Q: The target is translation initiation factor IF-3 from Neorickettsia, possibly a single domain of it: MKSKEKGFAGRESRRASDDKRIVWRPGTVDNEVRVIDADDKFVGVMKIAAALQLAKERNLDLVEVSSTVVPPICKILDYGKYKYEIKKDTNLKRKKQKSPTIKEIQLRQCIGAGDLNTKLKKIREFLLDEDRVKVVVRLRGREMINKNLALNLLNKVITEIGSEIAKLEKEVVQNNNNFFIVLAPNAK

The starting minibinder is: SNEREREYNERIAEKILRIIVKLYDKIRILEYRIDKIEEIIEELEEEEENEELDEELEEYLEMLQAAEEALPILYEELDRAEIIFEELLA

A: All structures and outcomes here come from computed predictions, not from measurements.

Q: The first candidate is Y75Q, in the binder's second helix, where the tyrosine only grazes target R14. What happens?

A: Predicted affinity is about the same, so the starting design remains the reference. Q75 has no lasting target contact, and binder R33 leaves target L92 as the pose shifts. The tyrosine probably contributes little.

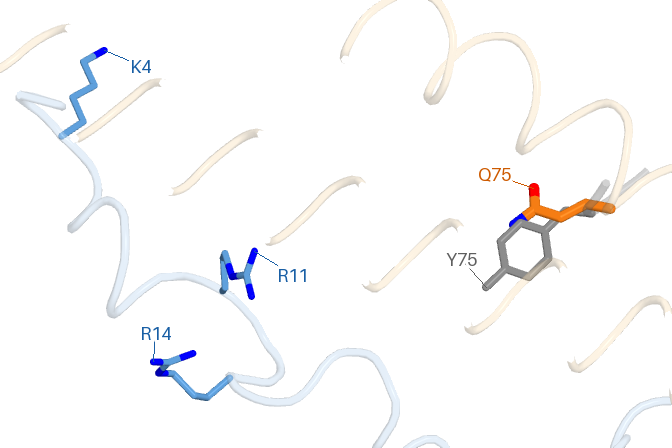
Y75Q with target K4, R11 and R14; close-ups show the old side chain in gray, the new in orange and target residues in blue. These views use one predicted model apiece and draw its polar contacts as dashes; the discussion ignores those that don't recur across predictions.

Q: What about D25E with E52D? D25, in the first helix, hydrogen-bonds to target Y82, while E52, in the second, brushes target K96.

A: There is no clear predicted change, and neither mutation is kept. In a shifted pose, E25 trades the hydrogen bond for a salt bridge to target K75, perhaps an even exchange. D52 stays marginal.

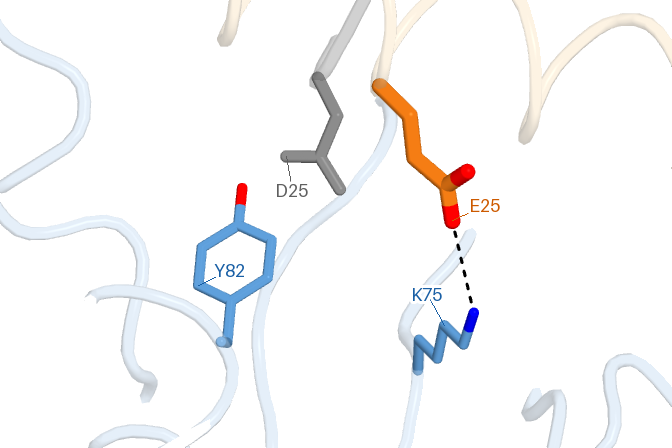
D25E with target K75 and Y82.

Q: E43R reverses a first-helix charge that pairs with target R94. How does it fare?

A: It is predicted to weaken binding and is dropped. No reliable pose emerges, so its contacts are unknown, but an arginine facing another arginine plausibly causes repulsion.

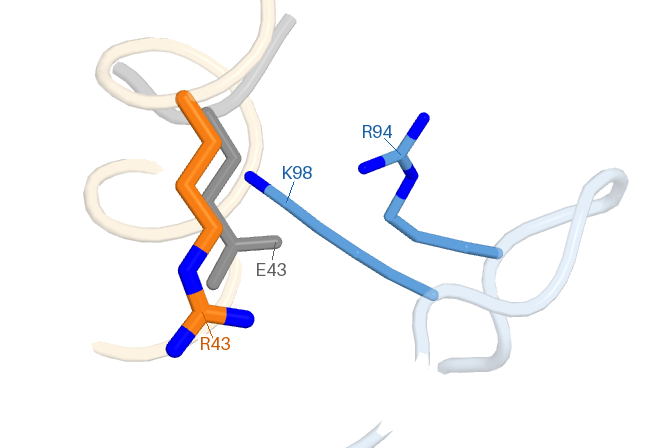
E43R laid onto the reference pose, with target R94 and K98.

Q: And E43K at that same salt bridge, together with M63W, where the second helix skims target L92?

A: Predicted affinity decreases, so the reference stands. This candidate cannot be placed confidently either. A positive charge near target R94 is again a suspect, though the bulky tryptophan's effect cannot be separated out.

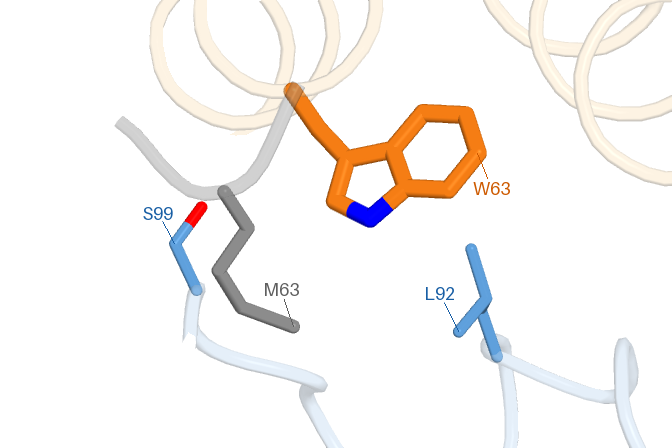
M63W with target L92 and S99.

Q: Y24W enlarges a first-helix ring resting against target V65. What does that do?

A: It brings a large predicted gain and becomes the reference. W24 lies against target V63, V65 and Y82 and hydrogen-bonds to the backbone of target E64. The indole probably fills this largely hydrophobic patch more fully while offering its NH as a donor. The pose also shifts, bringing binder K36 against target L92.

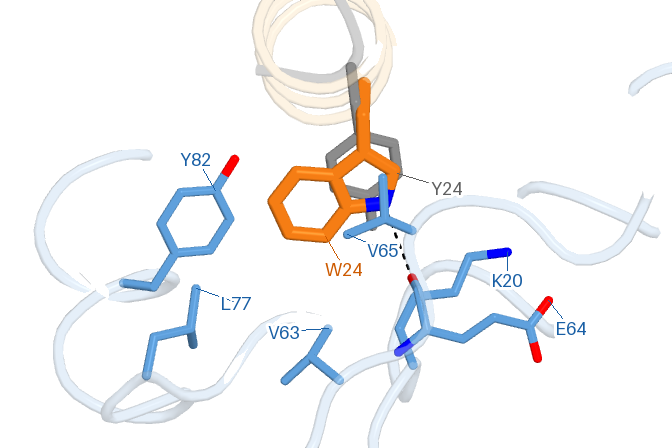
Y24W with target K20, V63, E64, V65, L77 and Y82.

Q: With W24 in place, what about I29R plus L78F? I29, in the first helix, leans on target I86, and L78, in the second, has no regular partner.

A: The pair is predicted to strengthen binding, and both mutations join the reference. R29 still touches target I86 and adds a salt bridge to target D89, as suits a long stem with a charged tip. F78 meets target S66, and binder V21 reaches target K75 in the adjusted pose. Either mutation, or both, could be responsible.

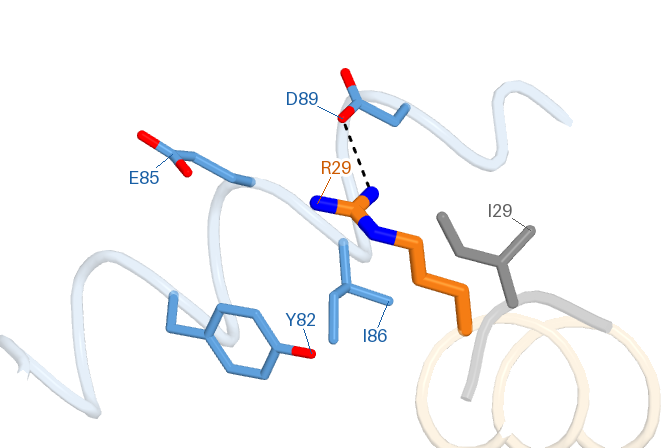
I29R with target Y82, E85, I86 and D89.

Q: How does Y75Q behave on this reference, where Y75 has no persistent target contact?

A: Predicted binding holds level, and the mutation is set aside. Q75 finds no partner either. As the pose moves, binder R28 gains a hydrogen bond to the backbone of target A16, while binder E43 loses its bridge to target R94, suggesting that this bridge is not essential.

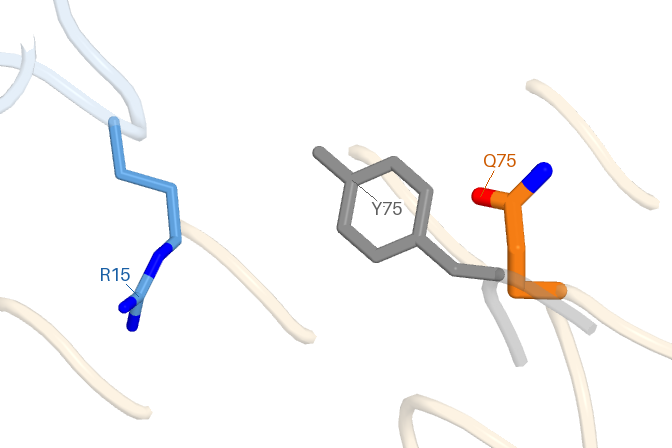
Y75Q with target R15.

Q: Suppose Y75Q comes with F85L, which replaces a second-helix ring lying against target R34 and V69?

A: That is expected neither to help nor to hurt, so the reference stays. Q75 remains unengaged, and L85 only grazes target R34 and I73. New contacts in the shifted pose, including a salt bridge from binder E38 to target R11, may compensate.

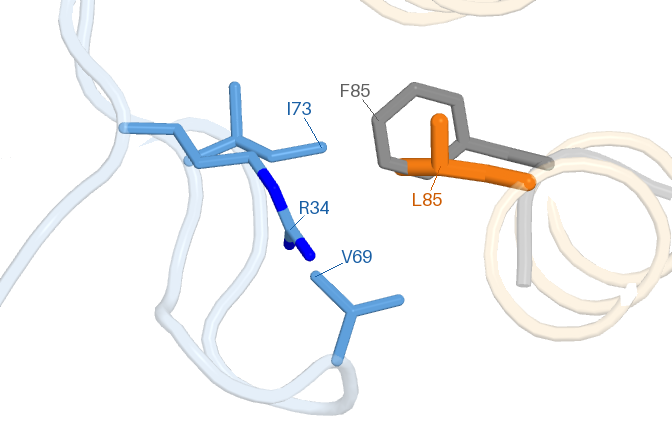
F85L with target R34, V69 and I73.

Q: What about L17A with D25E? In the first helix, L17 nestles against target I36, F42 and I73, and D25 both touches and hydrogen-bonds to target Y82.

A: The result is a predicted loss, and neither is kept. A17 scarcely reaches target I36, E25 only brushes target K75, and binder W24 loses its backbone hydrogen bond. Both sites give up contacts, so this candidate alone cannot assign the blame.

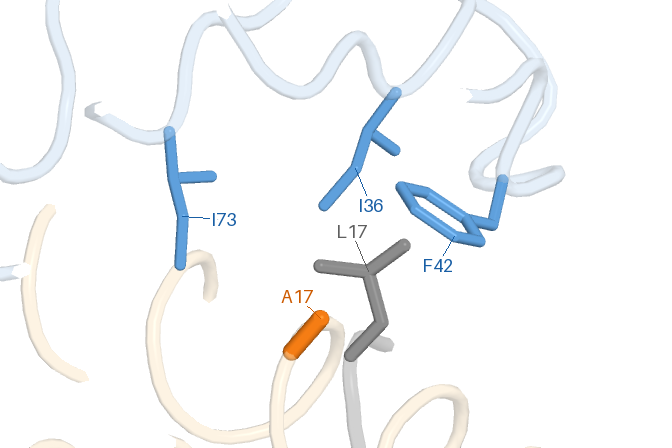
L17A with target I36, F42 and I73.

Q: And D25E alone, changing only that partner of target Y82?

A: It is expected to hurt, so D25 stays. The pose shifts, and E25 sits near the similarly negative target D40 instead of holding target Y82. The shorter aspartate seems to fit this reference better. The preference may depend on context, since glutamate is tolerated alongside E52D in the starting design.

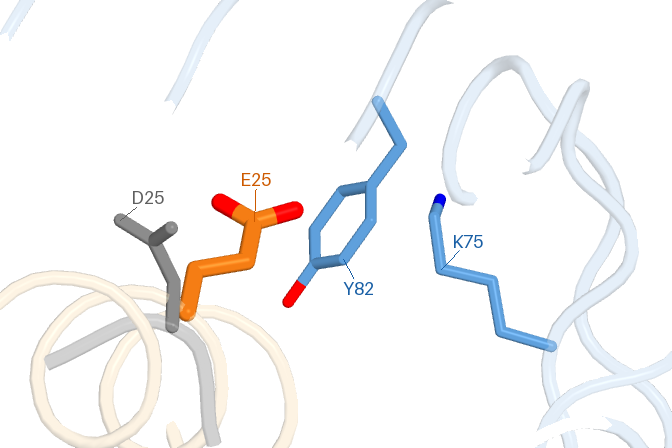
D25E with target K75 and Y82.

Q: What if L17A and F85L come together, trimming the side chains against target I36, F42 and I73 and target R34 and V69, respectively?

A: Predicted affinity hardly moves, and the reference is retained. A17 makes only glancing contacts, while L85 keeps target V69. The binder resettles with its V21 against target I36 and V65 and its E14 against target F42, which may offset the lost packing and two lost hydrogen bonds.

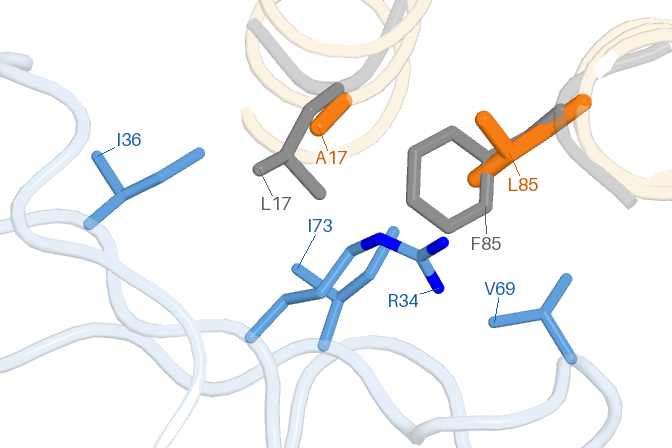
L17A and F85L, with the old binder laid onto the new pose, beside target R34, I36, V69 and I73.

Q: L17Y puts a ring at that same I36, F42 and I73 patch of the target. How does it do with E49Y, at a loop position without a stable contact?

A: Predicted affinity decreases sharply, and both are discarded. There is no trustworthy pose to inspect. Tyrosine may be too bulky or polar for the leucine's place, but the loop mutation could also contribute.

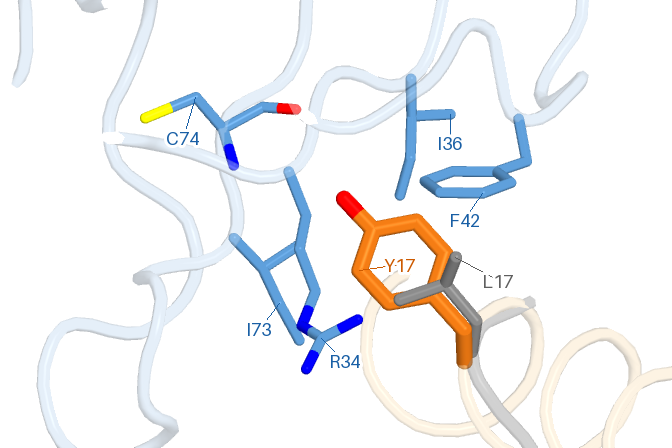
L17Y laid onto the reference pose, with target R34, I36, F42, I73 and C74.

Q: D35Q neutralizes a first-helix residue that now forms a salt bridge with target R14. What follows?

A: Binding is predicted to stay much the same, and D35 is retained. Q35 lightly touches target A16 and S17. The bridge apparently adds little, as is common for charge pairs exposed to water.

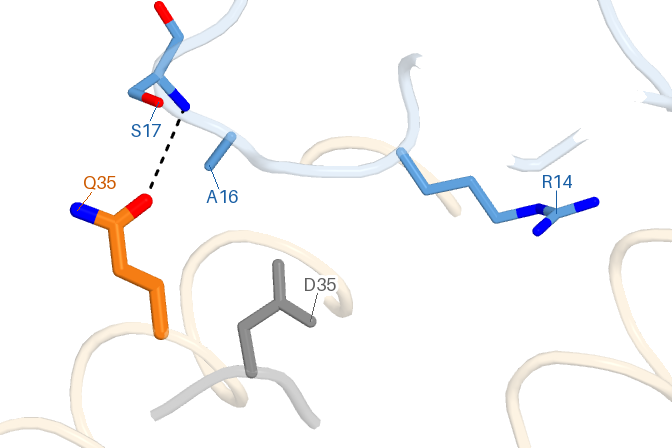
D35Q with target R14, A16 and S17.

Q: What about D79E, which lengthens a second-helix acid with no consistent target partner?

A: Neither a gain nor a loss is predicted, so it is not carried forward. E79 also stays unengaged, and a new contact between binder L71 and target F8 brings no evident benefit.

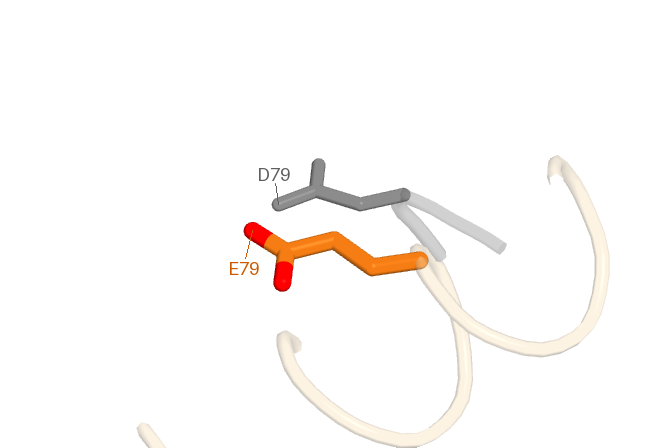
D79E, with no target residue close enough to draw.

Q: And E46Y, at a first-helix position that likewise has no lasting contact?

A: Predicted affinity is essentially unchanged, and the reference stays. The tyrosine finds no steady partner, so its extra surface probably goes unused.

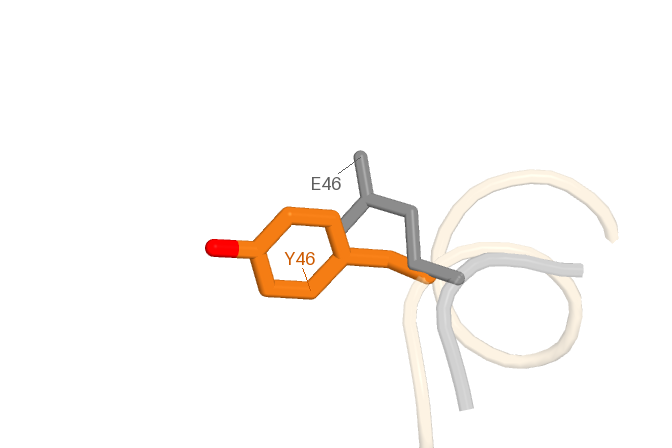
E46Y, with the old binder laid onto the new pose and no target residue within drawing range.

Q: Binder E82, in the second helix, hydrogen-bonds to target S66 and rests on target V69. What does E82Y do?

A: It is predicted to weaken binding greatly and is rejected. The tyrosine keeps target V69 but loses the hydrogen bond. In the shifted pose, binder E86 lets go of target V69 and V70, and binder W24 loses its bond to target E64. The ring may push the helix away from a site that suits a flexible acceptor.

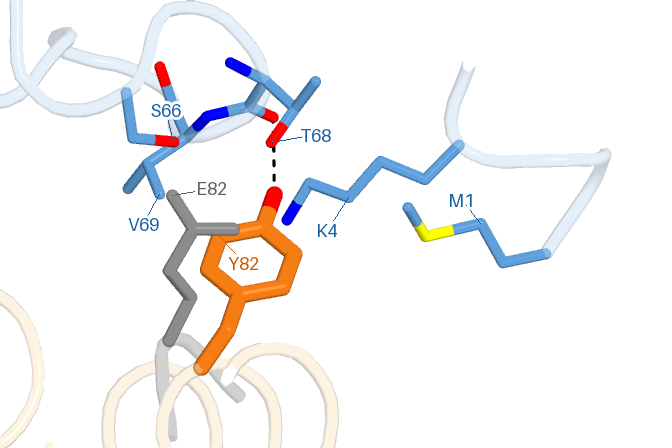
E82Y with target M1, K4, S66, T68 and V69.

Q: Which design is best overall?

A: The reference carrying Y24W, I29R and L78F, with a confidently modelled interface and a large predicted gain over the start: SNEREREYNERIAEKILRIIVKLWDKIRRLEYRIDKIEEIIEELEEEEENEELDEELEEYLEMLQAAEEALPILYEEFDRAEIIFEELLA

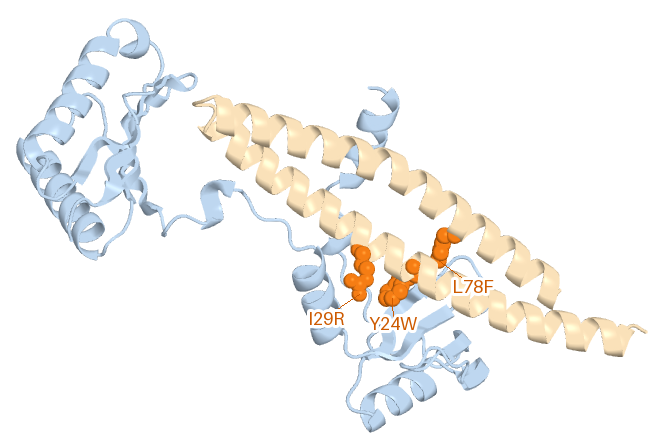
The final complex, with the target pale blue, the binder pale orange and the side chains from Y24W, I29R and L78F as orange spheres.

Q: What does this target want from a binder?

A: The predictions most clearly favor tryptophan at binder position 24, covering target V63, V65, L77 and Y82 and bonding to the target's E64 backbone. Beside it they favor a short aspartate at 25 for target Y82, and in the second helix a glutamate at 82 for target S66. Arginine at 29, facing target I86 and D89, and phenylalanine at 78, on target S66, are supported only as a pair.

Leucine at binder position 17 suits the target's I36, F42 and I73 patch, although alanine is tolerated together with F85L. Binder acids E43, E47 and E59 complement target R94 and K95. The mutations tried at binder positions 35, 46, 75 and 79 make little predicted difference.

The predictions argue against a positive charge at binder position 43, glutamate at 25 in this design, tyrosine at 82, and the combination of L17Y with E49Y.